Designing a minibinder against a disulfide oxidoreductase

The target was a disulfide oxidoreductase, with this sequence: MEKITKEMILEKVITKYPKTVEVFFKNGLPCATCQLVSGETVEQAAESHGIKLEKLLKDLNSSIKKK

The starting binder had this sequence: SDEELAAMLEMEDDEDDDDLDEVIERLATLMIRSANVYKRMKKRGKSAATLARMMALMRRMDDVFMRLLENGDVEGGKKFIKEAIREAKAIVRQ

Here is the predicted structure of the unmutated complex.
């Protein structure tokens, strides 16, 4: 079973699981332009925007379990 | 070439019965492809005006994505995606 990890590049997470864009928006990351071109990891994006990394990872991984 | 960049923006036609989740996914895919095209345009030395036009379109994609999440406007989203693909291809060919 694959899990989304804090070290994964955010653009690659979104590319592999496009549905995760919704999760980033709902967690306060309006994700498109800055995130897609920045090359940041999930951890780095959470830190730069003051978002709780654990909640973000939980929401991301839950979103891909729905099939 | 400009045609190679335009080819990156090709997406499969939607089905008439696409639901909200499918439209959200299609817009997310378009956003990803547009970001990749933008990076290639920058590497190829496209003008600041052309790059700014693509970035502005990508920011409109963010706005529409948010509205899909808030209002569920499936038809507005489908219309925007078609128009955005055409606009992005036109920008690439500048």
């Amino acid at each position: 079973m694959e899990k989304i990890t804090k070290e994964m590049i955010l653009e690659k997470v979104i590319t592999k699981y496009p549905k995760t864009v919704e999760v980033f928006f709902k967690n306060g990351l309006p994700c498109a332009t800055c995130q897609l071109v920045s090359g940041e990891t999930v951890e780095q994006a959470a830190e730069s925007h003051g978002i709780k990394l654990e909640k973000l990872l939980k929401d991301l991984n839950s979103s891909i379990k729905k099939k | 070439s400009d045609e190679e960049l335009a080819a990156m923006l090709e997406m499969e036609d939607d089905e008439d019965d696409d639901d909200l989740d499918e439209v959200i996914e299609r817009l997310a895919t378009l956003m990803i492809r547009s970001a990749n095209v933008y990076k290639r345009m920058k590497k190829r030395g496209k003008s600041a005006a052309t790059l700014a036009r693509m970035m502005a379109l990508m920011r409109r994609m963010d706005d529409v994505f948010m509205r899909l999440l808030e209002n569920g406007d499936v038809e507005g989203g489908k219309k925007f995606i078609k128009e955005a693909i055409r606009e992005a291809k036109a920008i690439v060919r500048q």

Every structure and effect described here comes from computation, not from measurement.

Round 1 made two mutations to the starting binder, the first baseline: M31→L in helix 2 and R59→S in helix 3. M31 had packed against the target's F25 and A32, while R59 grazed its T33. According to the structural model, the pair left binding essentially unaffected, and the baseline stayed. Leucine shifted to the target's L36, so one hydrophobic contact may have compensated for the others.

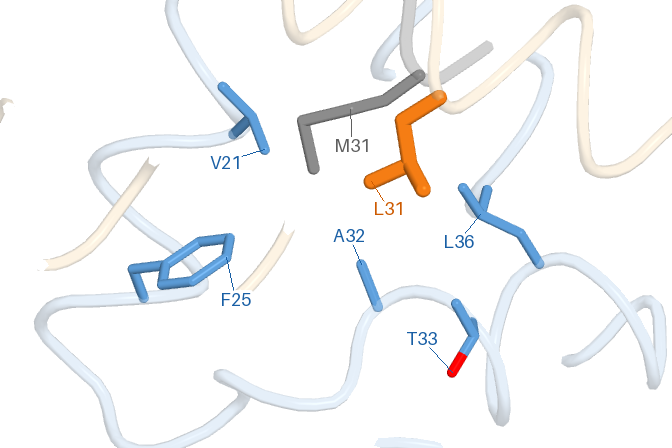
M31→L near target V21, F25, A32, T33 and L36, with the old side chain gray, the new one orange and the target's residues blue. In every panel, a dashed line is a polar contact in that particular model; a bond that most other predictions lack is treated as absent in the text.

Round 2 combined E25→R in helix 2 with D62→S in helix 3. E25 had rested on the target's P18, while D62 lay against its F25 and A32 and hydrogen-bonded to the A32 backbone. The predicted interaction was weaker than the baseline's, and the pair was dropped. The binder could not be placed reliably. Serine may have been too short to keep the hydrogen bond, though the charge reversal at 25 could also have mattered.

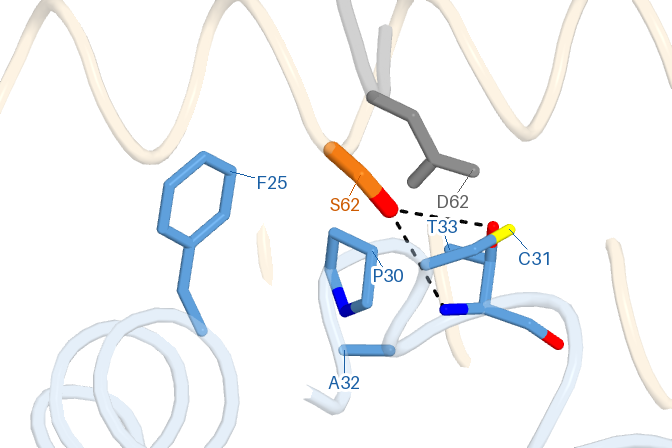
D62→S with target F25, P30, C31, A32 and T33.

Round 3 introduced E25→D, I32→V, M66→E and L69→I. In helix 2, E25 had touched target P18, and I32 target I14 and T15. In helix 3, M66 had touched target F25, and L69 target E22. The variant likely ranked alongside the baseline as a binder and was not kept. D25 moved to target K19, V32 added L36, and I69 added F25, from which E66 largely withdrew. Small gains and losses may have cancelled.

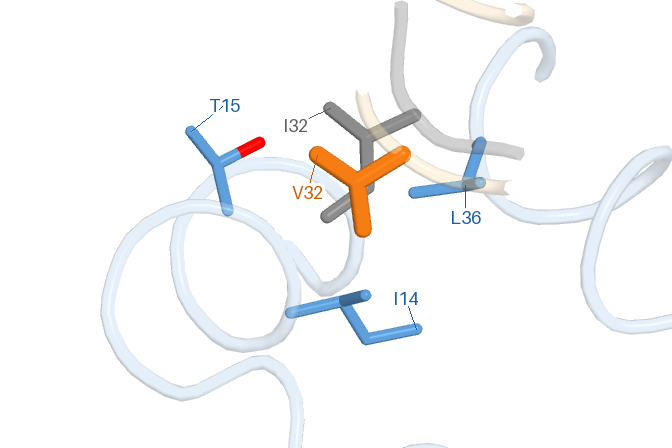
I32→V beside target I14, T15 and L36.

Round 4 paired I32→V, at the contact with target I14 and T15, with G77→S in helix 4, away from the interface. The pair was predicted to be neutral for binding, so the baseline stood. Valine kept both contacts, suggesting that this patch tolerated one carbon fewer.

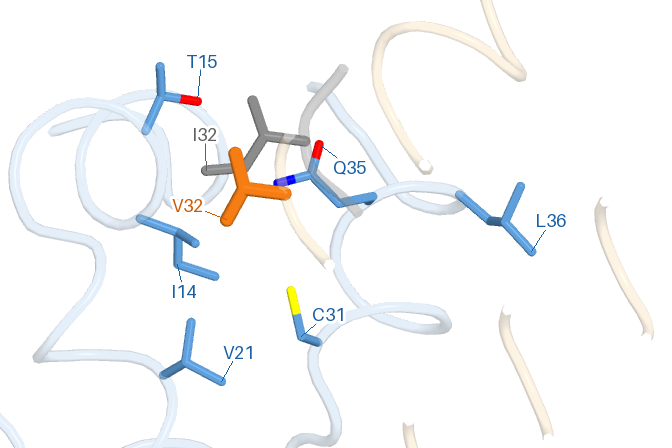
I32→V among target I14, T15, V21, C31, Q35 and L36.

Round 5 brought together E25→R, K39→F, D62→N and M66→Q. K39, in helix 2, had formed a salt bridge with target E11 and leaned on V37. The other three had covered target P18, F25 and A32. The model predicted a large decrease in binding, and the set was discarded. No dependable binding arrangement emerged. Removing the salt bridge while changing the backbone-bonding aspartate was a plausible cause, but four mutations shared the result.

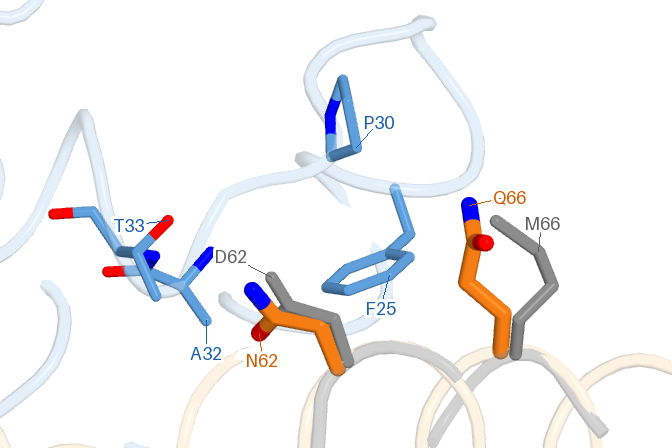
D62→N and M66→Q, laid onto the earlier design's pose, with target F25, P30, A32 and T33.

Round 6 tested A28→H and M31→L in helix 2, with M58→F and F65→Q in helix 3. A28 had sat against target P18 and V21, M31 against F25 and A32, M58 against T33, and F65 across V21, E22 and F25. Carrying these, the binder formed a weaker computed interaction than the baseline, which remained. Its position was uncertain. Histidine may have crowded a space suited to alanine, and glutamine offered little of phenylalanine's nonpolar surface.

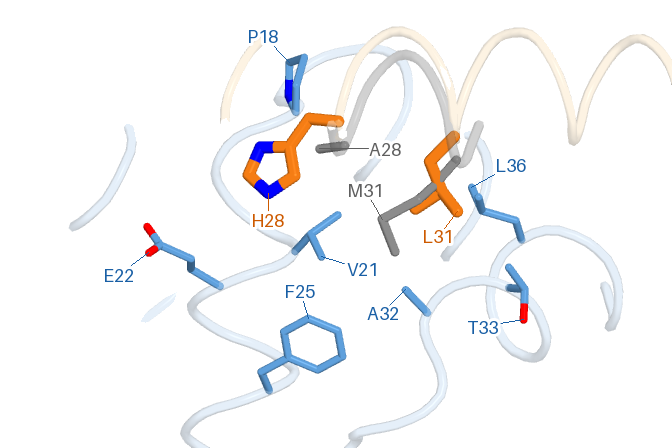
M31→L and A28→H with target P18, V21, E22, F25, A32, T33 and L36.

Round 7 made I32→E and K39→Q, changing the residue on target I14 and T15 and the one paired with target E11. The variant likely ranked below the baseline as a binder and was set aside. The model found no convincing complex. Placing a carboxylate against a nonpolar patch usually costs hydration energy, and glutamine cannot form a salt bridge, so either could have contributed.

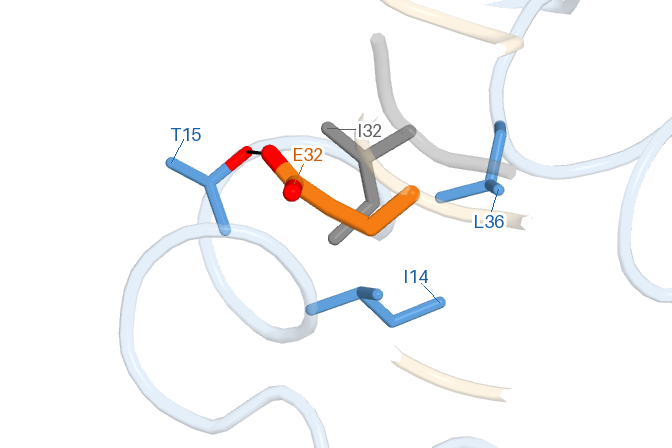
I32→E near target I14, T15 and L36.

Round 8 tried I24→E and I32→Y, both in helix 2. I24 had no consistent partner, and I32 lay on target I14 and T15. The pair was computed to be neutral for binding and was not adopted. Tyrosine kept both contacts and added target L36, so there appeared to be room for a ring. E24 came close to the target's similarly charged E22, which may have offset any gain.

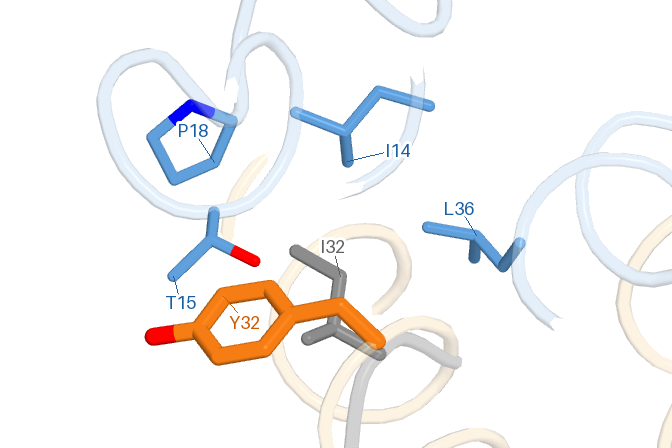
I32→Y with target I14, T15, P18 and L36.

Round 9 combined N36→K in helix 2 with V92→A in helix 4. N36 had only brushed target E11, and V92 made no lasting contact. According to the model, the pair increased binding, and it became the baseline. K36 lightly touched target E11 and T15, and A92 stayed clear. Elsewhere, binder M31 traded target A32 for T33, I32 gained P18, D62 gained C31, and M55 lost T33. Positive charge near E11 may have helped, but the mutations' own contacts explained little.

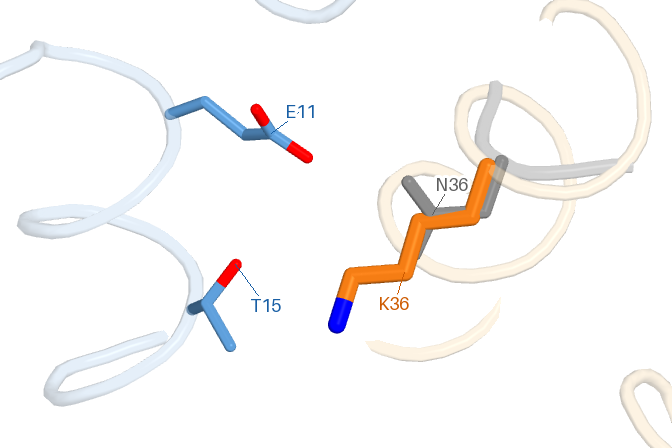
N36→K beside target E11 and T15.

Round 10 made I24→R, where isoleucine now grazed target E22, and G72→K, in a loop off the interface. The predicted interaction was stronger than the baseline's, and both were carried forward. R24 formed a salt bridge with target E22, while K72 found no regular partner. Pairing with that glutamate was the likelier source of the gain, although the mutations were not tested separately.

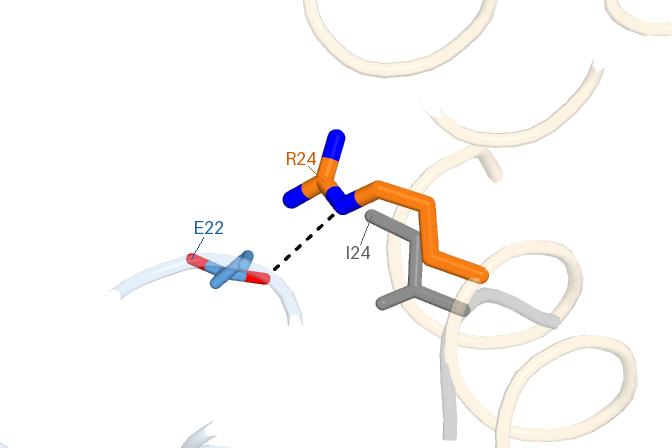
I24→R next to target E22.

Round 11 paired K36→L with F65→M. K36 had skimmed target T15, and F65 had spanned target V21, E22 and F25. The variant was predicted to rank below the baseline as a binder and was dropped. Methionine held only F25, and binder M58 lost a backbone hydrogen bond to target T33. A flexible chain probably covered this helical face less well than a ring, and the lost charge at 36 may have added to the cost.

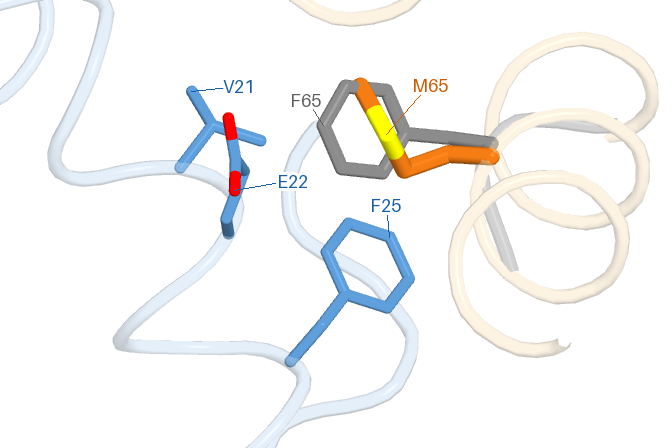
F65→M against target V21, E22 and F25.

Round 12 introduced R59→N and L69→R in helix 3. In this baseline, R59 lay against target C31 and C34, and L69 against E22 and F25. The pair was predicted to be strongly unfavorable for binding and was rejected. N59 made only glancing contacts. R69 gained a salt bridge to target E22 but left F25, and the hydrogen bond from binder M58 disappeared. A new charge pair apparently could not make up for the lost packing.

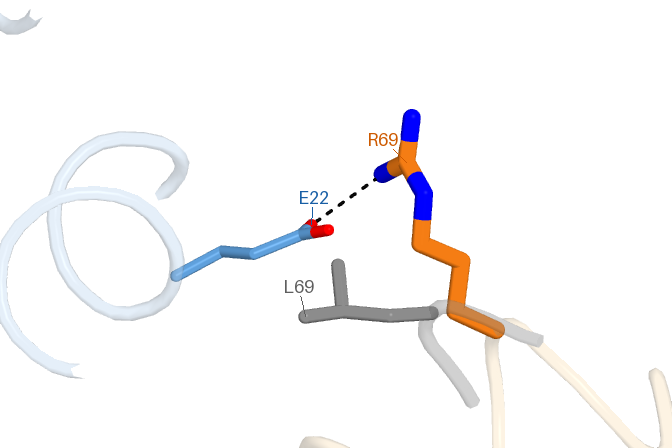
L69→R with target E22, the old binder laid onto the new pose.

Round 13 tested M31→I, at the contact with target T33, and A52→K, at a helix 3 position clear of the target. In the model the pair decreased binding, so the baseline held. Isoleucine only grazed target L36, binder M58 lost its hydrogen bond, and R59 left both target cysteines. Branching close to the backbone may have fitted here less well than methionine or leucine, though an indirect effect of K52 remained possible.

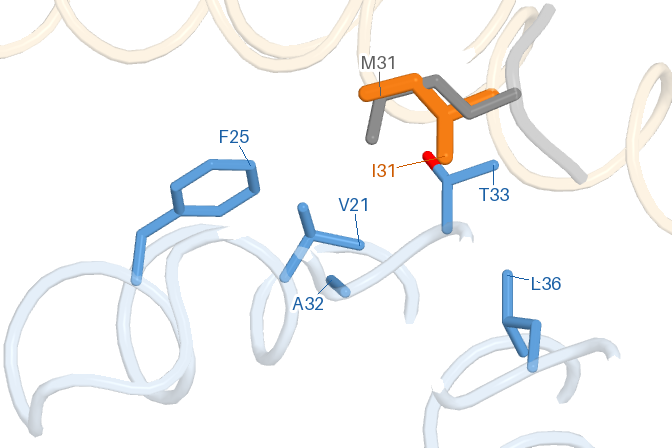
M31→I among target V21, F25, A32, T33 and L36.

Round 14 combined E25→I, A35→G, R59→V and L69→F. In helix 2, E25 had brushed target K19 and A35 had packed on L36. R59 had touched the target's C31 and C34, and L69 its E22 and F25. The computed interaction was far weaker than the baseline's, and none was kept. Without a trustworthy pose, the cause was unclear. Glycine removes a packing methyl and tends to loosen helices, and phenylalanine may have been too bulky at 69.

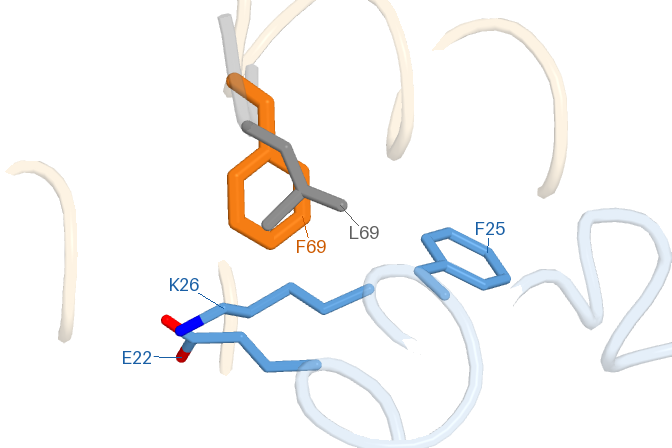
L69→F near target E22, F25 and K26.

Round 15 made I32→L and L69→K. I32 had covered target I14, T15 and P18, and L69 target E22 and F25. The variant likely ranked far below the baseline as a binder and was discarded. Its placement was unreliable. Since position 32 had accepted valine and tyrosine, suspicion fell more on lysine, which, like arginine earlier, put a charge where leucine had met the target's aromatic ring.

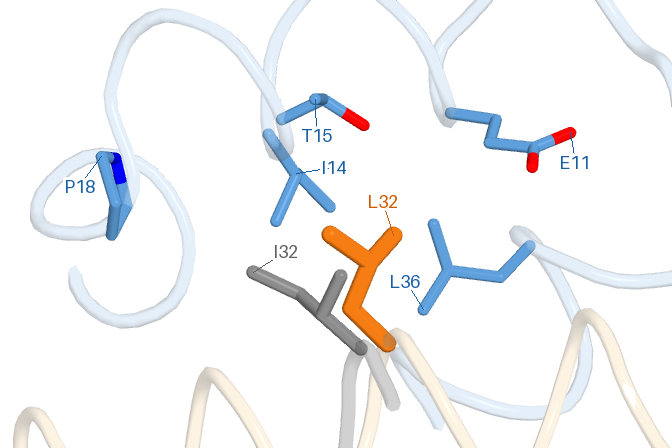
I32→L with target E11, I14, T15, P18 and L36.

Round 16 paired R59→P, by the target's C31 and C34, with L69→F, over its E22 and F25. The pair was predicted to be very unfavorable for binding, leaving the baseline in place. F69 added target K26, but P59 lost touch with the target, and binder D62 lost its packing on F25 and T33. Proline lacks the backbone NH that a helix needs and may have distorted helix 3, while the larger ring may also have displaced it.

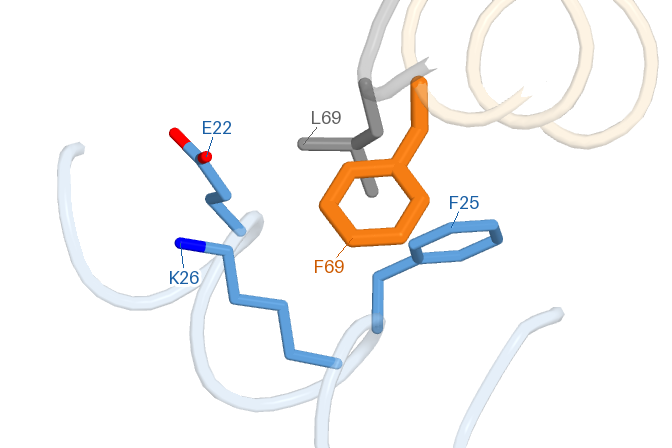
L69→F against target E22, F25 and K26.

Round 17 tried E25→A and K39→Q. E25 had barely reached target K19, while K39 paired with E11 and rested on V37. According to the model, binding decreased, and the pair was not retained. A25 had no stable contact, and Q39 kept V37 but lost the salt bridge. Both mutations removed a charge facing an opposite one on the target, so weaker electrostatic attraction was a reasonable explanation.

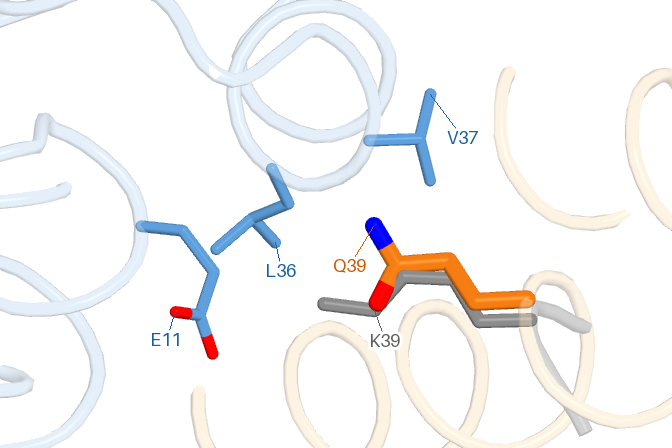
K39→Q beside target E11, L36 and V37.

Round 18 introduced K39→W and D62→M. K39 had contacted target E11 and V37. D62 had packed against target F25, C31 and T33, and hydrogen-bonded to the A32 and T33 backbone and to T33 itself. The modelled interaction was much weaker than the baseline's, and both were dropped. No credible complex resulted. Methionine could not reproduce that hydrogen-bond network, and tryptophan removed the charge near E11, so both probably contributed.

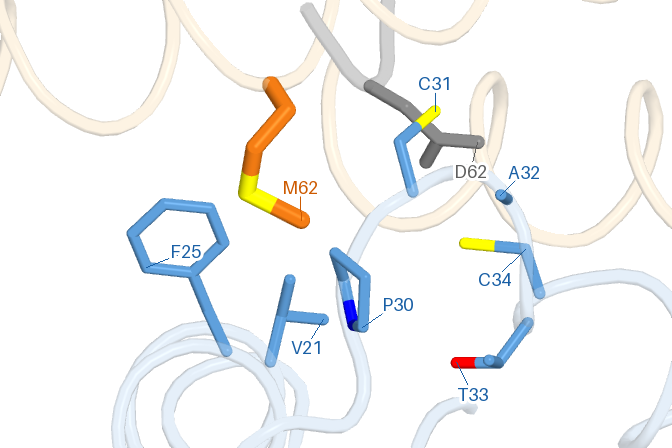
D62→M among target V21, F25, P30, C31, A32, T33 and C34.

Round 19 made R24→K, K36→R, R59→A and L69→I. R24 had paired with target E22, K36 had grazed T15, R59 had lain on C31 and C34, and L69 on E22 and F25. The variant likely ranked above the baseline as a binder and replaced it. K24 kept the salt bridge and also packed against E22, while R36 and I69 kept their predecessors' partners. A59 gave up the cysteines and only brushed target T33, so those contacts seemed dispensable. Closer packing around E22 may have helped, but no single mutation could be credited.

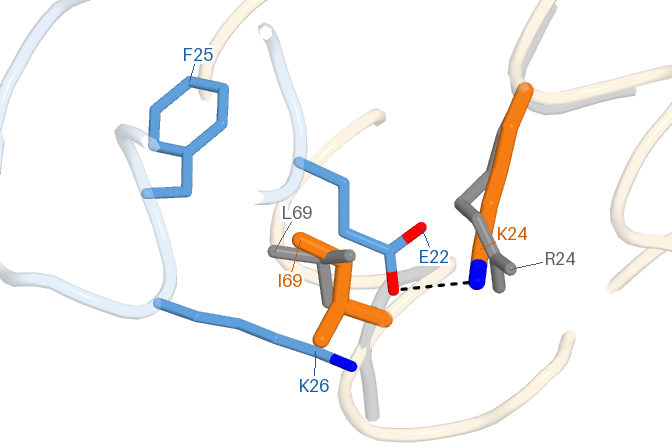
L69→I and R24→K with target E22, F25 and K26.

This design was the best overall, with a confidently modelled interface and predicted binding far better than the start. It carried I24→K, N36→R, R59→A, L69→I, G72→K and V92→A.

Its sequence was: SDEELAAMLEMEDDEDDDDLDEVKERLATLMIRSARVYKRMKKRGKSAATLARMMALMARMDDVFMRLIENKDVEGGKKFIKEAIREAKAIARQ

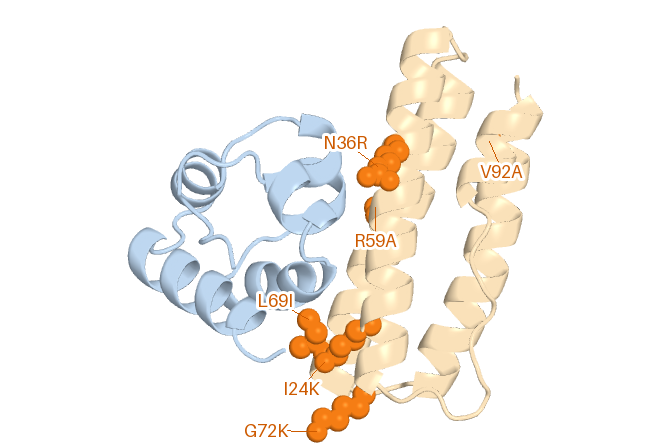
The whole final complex, with the target pale blue, the binder pale orange and side chains that differ from the start as orange spheres.

Taken together, the predictions favored a binder whose helices 2 and 3 lay nonpolar side chains across the target. That meant phenylalanine at 65 over target V21, E22 and F25, isoleucine or leucine at 69, and methionine at 31 by target F25 and T33. Position 32, over target I14 and T15, accepted isoleucine, valine or tyrosine. Alanine at 28 and 35 fitted against target P18 and L36, respectively.

The favored polar residues were aspartate at 62, hydrogen-bonded to target A32 and T33, lysine or arginine at 24 facing target E22, and a positive charge at 36. Every variant replacing D62 or K39 was predicted to bind less well, although the final model showed K39 on target V37 without its E11 salt bridge.

The predictions argued against charged or aromatic residues at 69, glutamate at 32, loss of the ring at 65, and glycine or proline within the contact helices. Because mutations always came in groups, these preferences remain inferences from their combined predicted effects.